# Editing a minibinder against archaeal ribosomal protein uL11

The target is the large ribosomal subunit protein uL11 from Archaea.

Target sequence: MKKKGDNMADTVEVLVEGGKATPGQPLGPALGPLGVNIPQIVGAINEKTKAFDGMKVPVKIIIDKDKNFEIKVGTPPTSSLVTKELGIEKGSGSTKADKVGDLKIEQVVKIAQMKGDSLMGKDVKMRSLEVIGTCDSMGVTIDGKEPRAIRKDILDGAYDQAFVE

Starting binder: SDELEREFRAINKFLAAALEPELSEEEFVRFFRRYFRDSRRLLRRLEREGREKLYEMVKEHYDLYREYYREELEEYRRERRRQ

Predicted complex (target, then binder):
């Protein structure tokens, strides 16, 4: 029997704004019943998520039976990374022909690299196609092209230089 | 067994209920007044029994939430005094 595998750990998963976790919601109610050191956990989350200022970041808190904790920081949602790269506040956006914004292909690749194994694609090209799918859902163009059009160009090899690691 | 650790968990479970988003201001203040009162009682017991590690943990929680909600609780107290 594996001794380490029988640890009765509690796991709390929350979404926090990077660097701005608070003892209020959602952490206070989620952690309170577990009898853990909330001030210490909030501090650790803020330290580990400092680089994601301005973004909602998934955080997993793993608590062992001795009330020690481990913080695992996930990557932000793809839509949040797109919004961050665009530098947008929500504009009027709802007019029939208007786009929410435009990304360069290099920014799409950057997002795909940041997401890494969080995306299903096996390489950066396929992961970039996943990011472009999110852009399509958000009304975001790439290099001035509709997502469906640039997807076709990418599959045809027209952008292979952008995916060279 | 640790009755005092169980009491700390019970106090924090009550705190979780106090943070429900749909509470009225009156309910919020009442719940936090109870949280602080129960925490102070527990701190006195922990100090008396020499439970240094648990005392520090409860104290850190008490100070954190008192500071974080100070403004809201003071505003409520001022408003009640005027009535």
């Amino acid at each position: 029997m594996k001794k380490k595998g029988d640890n009765m750990a509690d796991t709390v998963e929350v979404l926090v704004e990077g660097g701005k976790a608070t003892p209020g919601q959602p952490l206070g109610p989620a952690l309170g019943p577990l009898g853990v050191n909330i001030p210490q956990i909030v501090g650790a989350i803020n330290e580990k998520t400092k680089a994601f200022d301005g973004m909602k970041v998934p955080v997993k808190i793993i608590i062992d039976k001795d009330k020690n904790f481990e913080i695992k920081v996930g990557t932000p949602p793809t839509s949040s990374l797109v919004t961050k790269e665009l530098g947008i506040e929500k504009g009027s956006g709802s007019t029939k022909a208007d786009k929410v914004g435009d990304l360069k292909i290099e920014q799409v690749v950057k997002i795909a690299q940041m997401k890494g194994d969080s995306l299903m694609g096996k390489d950066v090209k396929m992961r970039s196609l996943e990011v472009i799918g999110t852009c399509d859902s958000m009304g975001v163009t790439i290099d001035g092209k509709e997502p469906r059009a640039i997807r076709k160009d990418i599959l045809d090899g027209a952008y292979d230089q952008a995916f060279v690691e | 067994s640790d009755e005092l650790e169980r009491e700390f968990r019970a106090i924090n479970k009550f705190l979780a209920a106090a943070l429900e988003p749909e509470l009225s201001e009156e309910e919020f203040v009442r719940f936090f007044r109870r949280y602080f009162r129960d925490s102070r009682r527990l701190l006195r017991r922990l100090e008396r029994e020499g439970r240094e590690k648990l005392y520090e943990m409860v104290k850190e929680h008490y100070d954190l939430y008192r500071e974080y909600y100070r403004e809201e609780l003071e505003e409520y107290r001022r408003e009640r005094r005027r009535q």

All structures here are computed models, and every binding outcome is a prediction drawn from them rather than a measurement.

## Trial 1

What does E60G+Y65D+Y69W, in the binder's third helix, do to the starting design?

Result: It ranks far lower, so the start remains the parent, the best design so far. In the parent, E60 hydrogen-bonds to target N37, Y65 packs against target P23 and bonds to its backbone, and Y69 only grazes target G24. The variant has no reliable pose, but losing two hydrogen-bonding side chains is a plausible cause.

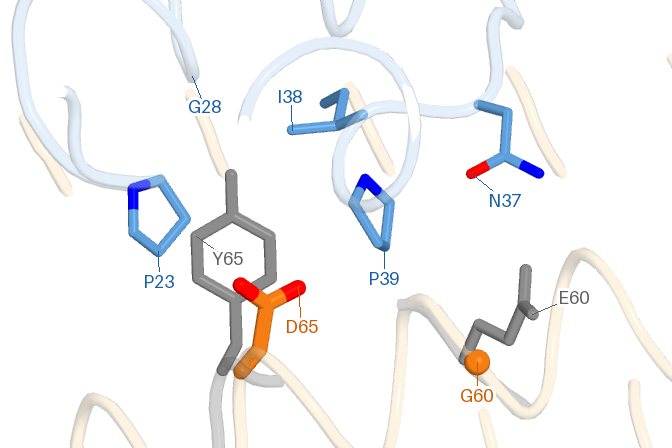
Y65D and E60G overlaid on the parent's pose near target P23 and N37, with old side chains gray, new ones orange and target residues blue. In every panel, a dashed line is a polar contact in that particular model; the discussion ignores those that don't recur across predictions.

## Trial 2

How does E20F+Y65L+Y69H compare?

Result: The set is predicted to be very harmful and is dropped. E20 and Y69 hardly reach the target, so suspicion falls on Y65L, since leucine has no hydroxyl to offer the backbone of target P23. Without a dependable pose, this remains an inference.

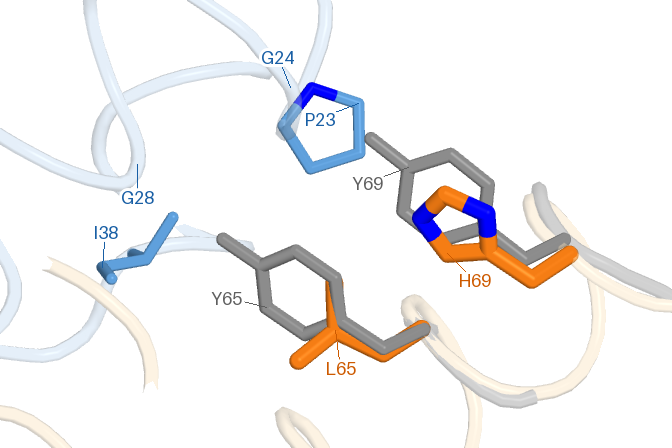
Y65L and Y69H overlaid on the parent's pose beside target P23 and G24.

## Trial 3

What happens with the three basic side chains of F8R+L64K+Y69R?

Result: Affinity is expected to fall sharply, and the parent stays. F8 and Y69 are peripheral, but L64 lies against target P23 and P39. Those nonpolar rings cannot compensate a lysine's charge, which may be why the model cannot place this variant with confidence.

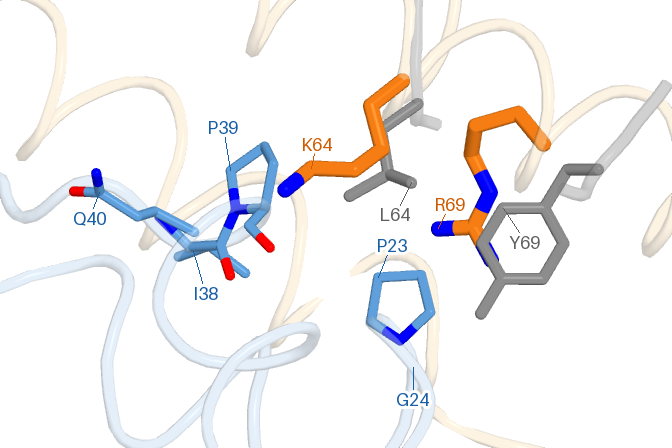
L64K and Y69R overlaid on the parent's pose near target P23, G24 and P39.

## Trial 4

Does L19K+L64E+Y68L help or hurt?

Result: It ranks far below the parent and is discarded, its pose uncertain. Parent L19, in the first helix, covers target G28 and P29, while Y68 rests on target T22 and P23. Putting charges at 19 and 64 probably spoils nonpolar packing, though the three effects cannot be separated.

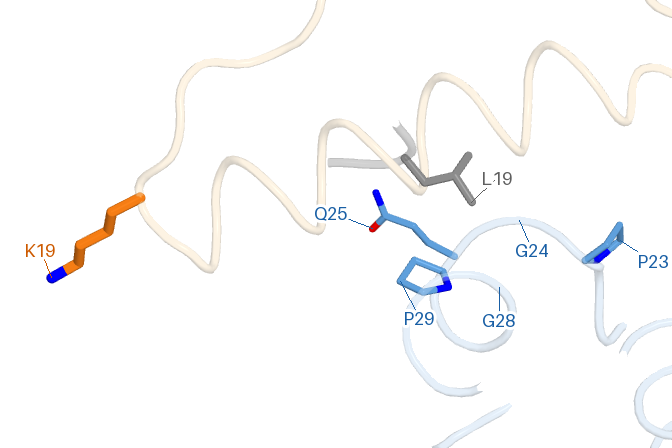
L19K overlaid on the parent's pose beside target Q25, G28 and P29.

## Trial 5

What about the single edit R9Y, in the first helix?

Result: It is predicted to be harmless, with no real gain, so R9 stays. Arginine and tyrosine both pack on target G35, suggesting that this contact does not depend on charge.

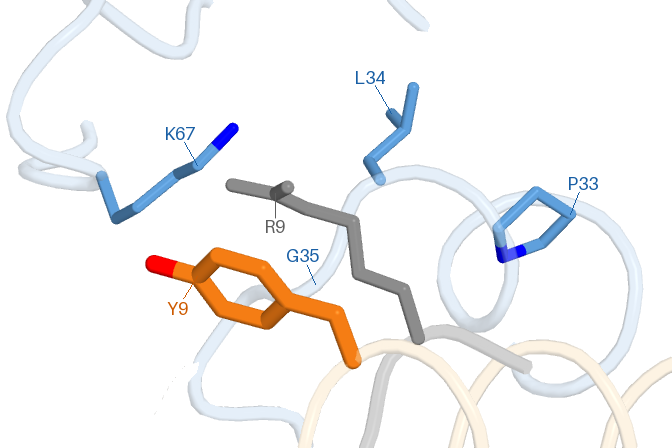
R9Y with target P33, L34, G35 and K67.

## Trial 6

Where does F8L+K13A+Y69D land?

Result: Far lower than the parent, which is kept. Alanine shortens the side chain that lies on target P33, while F8 and Y69 only brush target G35 and G24. These modest contacts do not explain so large a drop, and the variant offers no trustworthy pose.

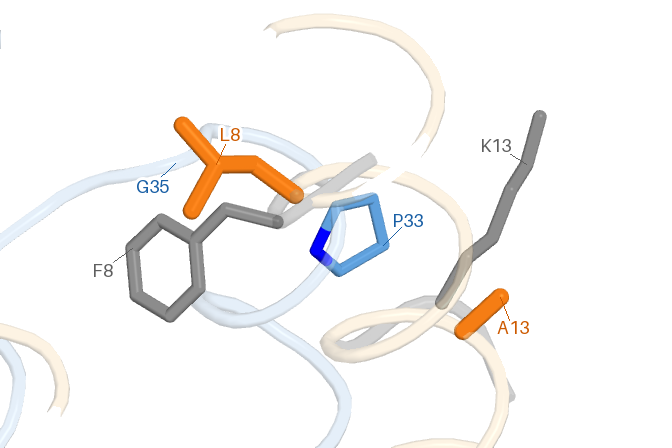
K13A and F8L overlaid on the parent's pose near target P33 and G35.

## Trial 7

How does the binder respond to L19N+L64Y+Y68F?

Result: These edits are expected to reduce affinity greatly and are not kept. The pose is unresolved, but polar asparagine may suit target P29 poorly, and tyrosine may crowd the space by target P23 and P39. Y68F removes only a hydroxyl.

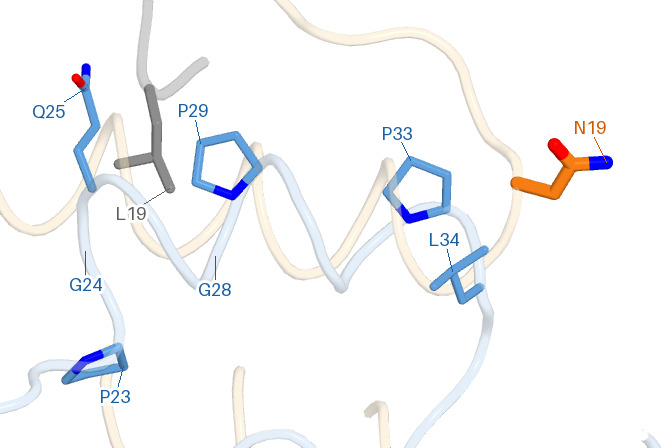
L19N overlaid on the parent's pose near target Q25, G28 and P29.

## Trial 8

What follows from K13F+A16L+Y68L?

Result: The combination is predicted to be harmful, so the parent stands. Small A16 sits against target P29 and P33, and K13 also touches P33. Bulkier replacements could push the first helix away, although the pose is too uncertain to tell, and Y68L may contribute.

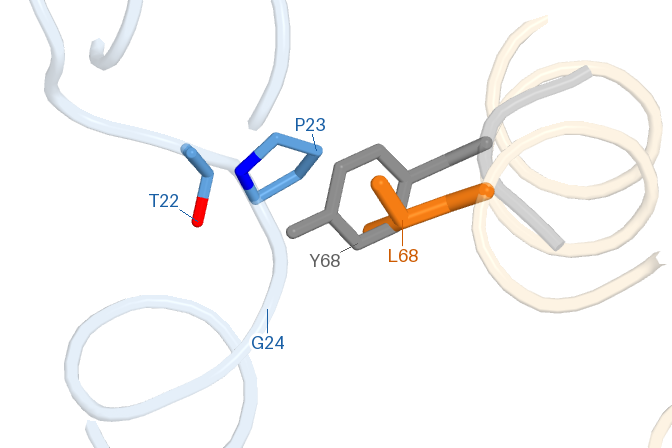
Y68L beside target T22, P23 and G24.

## Trial 9

What is the effect of P21M+E60D+H61N, spanning a loop and the third helix?

Result: It ranks far higher and becomes the parent. D60 keeps the hydrogen bond to target N37 and adds packing on N37 and P39. N61 retains histidine's bonds to the backbone of target V36 and I38, but packs only on I38. M21 gives up proline's contact with target Q25.

Elsewhere, binder F8 settles on target G35, E20 reaches P29 and N12 bonds to the G32 backbone, while L19 leaves G28. Shorter side chains at 60 and 61 may let the binder seat better, but no edit can be credited alone.

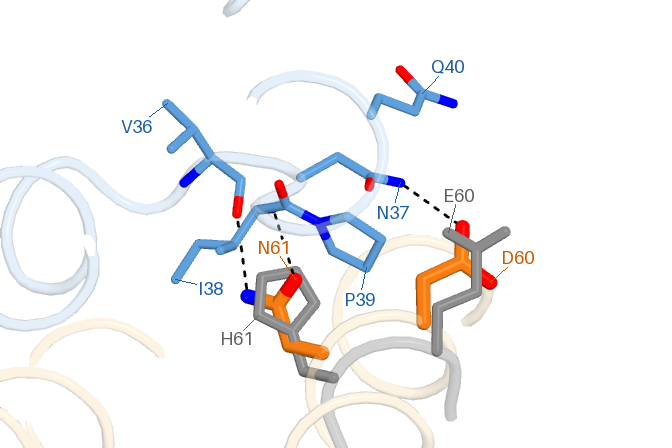
H61N and E60D with target V36, N37, I38 and P39.

## Trial 10

How does L19M+L64I+Y68V fare against this parent?

Result: It ranks about level and is not adopted. M19 keeps the main-chain hydrogen bond to target Q25 and covers G28 as well as P29. I64 holds target P23 and P39 but loses I38, and V68 holds P23 but loses T22. These positions seem to tolerate some reshaping with nonpolar side chains.

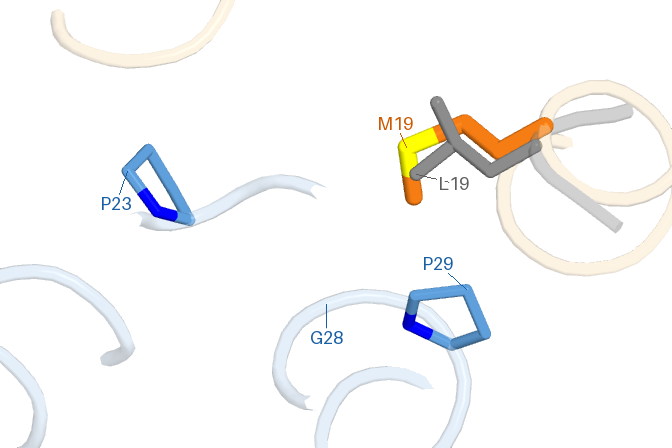
L19M near target P23, G28 and P29.

## Trial 11

What does N12G do in the first helix?

Result: It is expected to enhance affinity greatly and is carried forward. N12 packs on target G32 and bonds to its backbone, whereas G12 only skims G32 and P33. Binder L19 regains target G28, and K13 loses P33. Glycine usually destabilizes a helix, but here removing the side chain may let the two backbones fit together better, outweighing the lost bond.

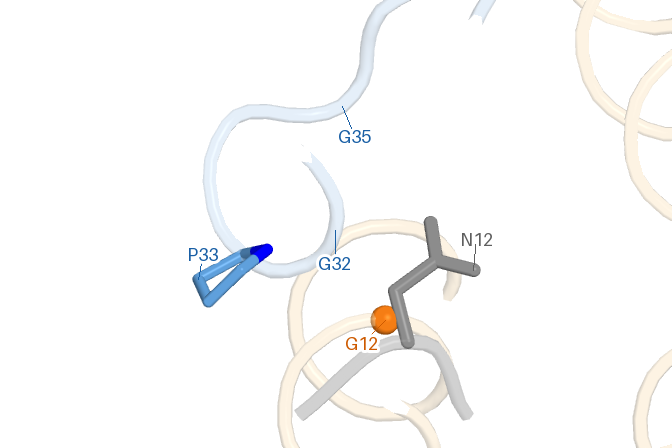
N12G facing target G32, P33 and G35.

## Trial 12

What comes of M57I+D60E+N61Y?

Result: The trio is predicted to be strongly harmful, leaving the parent unchanged. Parent M57 spreads across target V36, N37 and K67, next to the hydrogen bonds of D60 and N61. No convincing pose emerges. Tyrosine may be too large to bond as N61 does, but branched isoleucine and longer glutamate could also interfere.

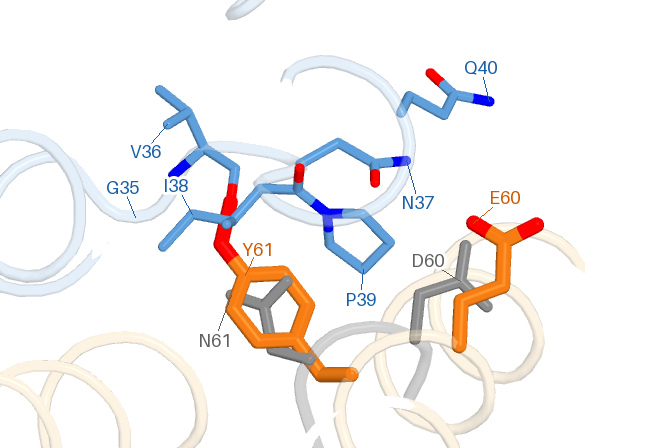
N61Y and D60E near target V36, N37, I38 and P39.

## Trial 13

What if N61A is made alone?

Result: The design ranks much lower, and N61 stays. Alanine cannot bond to the backbone of target V36 and I38, and merely grazes P39. Binder L64 and Y65 also lose target I38, and D60 loses its packing on N37, although K13 regains P33. The asparagine amide apparently anchors its neighbors too.

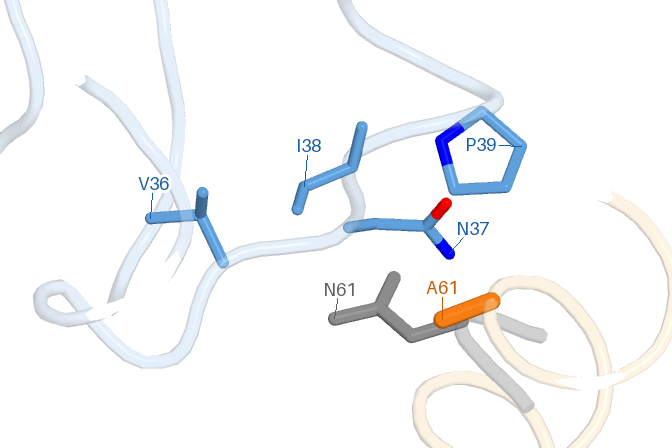
N61A with target V36, I38 and P39.

## Trial 14

And Y65G, also alone?

Result: A large loss of affinity is expected, so Y65 is retained. Glycine makes no lasting target contact, giving up the bond to the P23 backbone and the packing on P23 and I38. It may also loosen the helix. This isolates position 65 as important, consistent with trials 1 and 2.

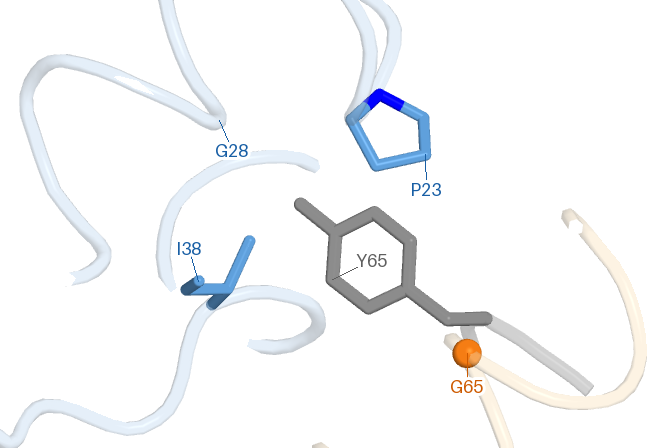
Y65G near target P23, G28 and I38.

## Trial 15

How does L19W+E20H+Y65L rank?

Result: Far lower, and the parent is kept. W19 preserves the backbone bond to target Q25 and packs on G24, Q25 and P29, but leaves G28. H20 loses target P29, L65 scarcely reaches P23, and D60 stops packing on N37. Given trial 14, losing Y65 could account for much of the drop, so tryptophan's own effect is unclear.

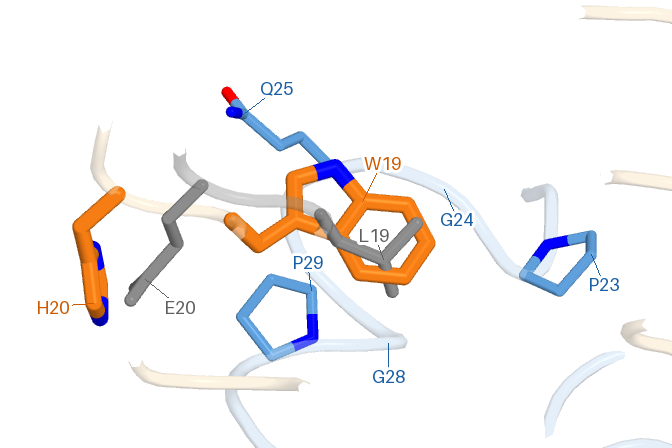
L19W and E20H near target G24, Q25 and P29.

## Trial 16

What happens when G12N+D60E+N61H restores three starting residues?

Result: The reversal is predicted to be very harmful and is rejected. E60 and H61 still bond to target N37 and the V36 and I38 backbone, and N12 packs on G32. Yet binder F8 loses target G35, L19 loses G28 and M57 loses V36. The larger side chains may hold the binder off, though trial 11 suggests G12N alone could explain the decline.

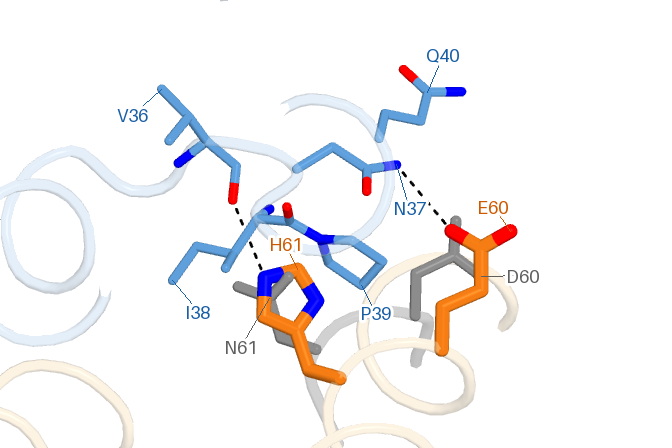
N61H and D60E with target V36, N37, I38 and P39.

## The best design and what the target wants

The best design carries N12G+P21M+E60D+H61N and ranks far higher than the start, with a confidently modeled interface.

Final binder: SDELEREFRAIGKFLAAALEMELSEEEFVRFFRRYFRDSRRLLRRLEREGREKLYEMVKDNYDLYREYYREELEEYRRERRRQ

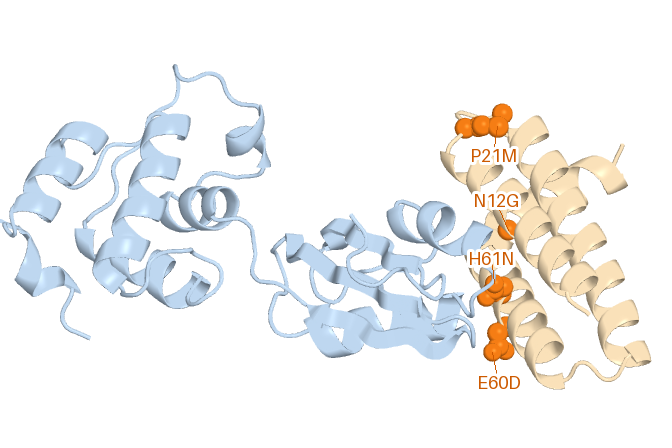
The final complex, with the target pale blue, the binder pale orange and side chains that differ from the start as orange spheres.

The predictions favor a close fit to a surface rich in proline, glycine and exposed backbone. On the binder's third helix, they favor N61 bonding to the backbone of target V36 and I38, and Y65 bonding to and packing on target P23. Single edits support both. D60 at target N37 belongs to the favored arrangement but is never tested alone. Around these, M57, leucine or isoleucine at 64, and tyrosine or valine at 68 supply packing.

On the first helix, the predictions favor glycine at 12 opposite target G32, and retain small A16 and leucine or methionine at 19 over target P29. Position 9 accepts arginine or tyrosine. Binder E5 forms a modeled salt bridge with target K67, though its value is untested.

The clearest things to avoid are stripping the side chains from 61 or 65 and restoring asparagine at 12. More tentatively, since the evidence comes from combined edits, the predictions disfavor charge at 19 or 64 and added bulk at 16, 61 or 64.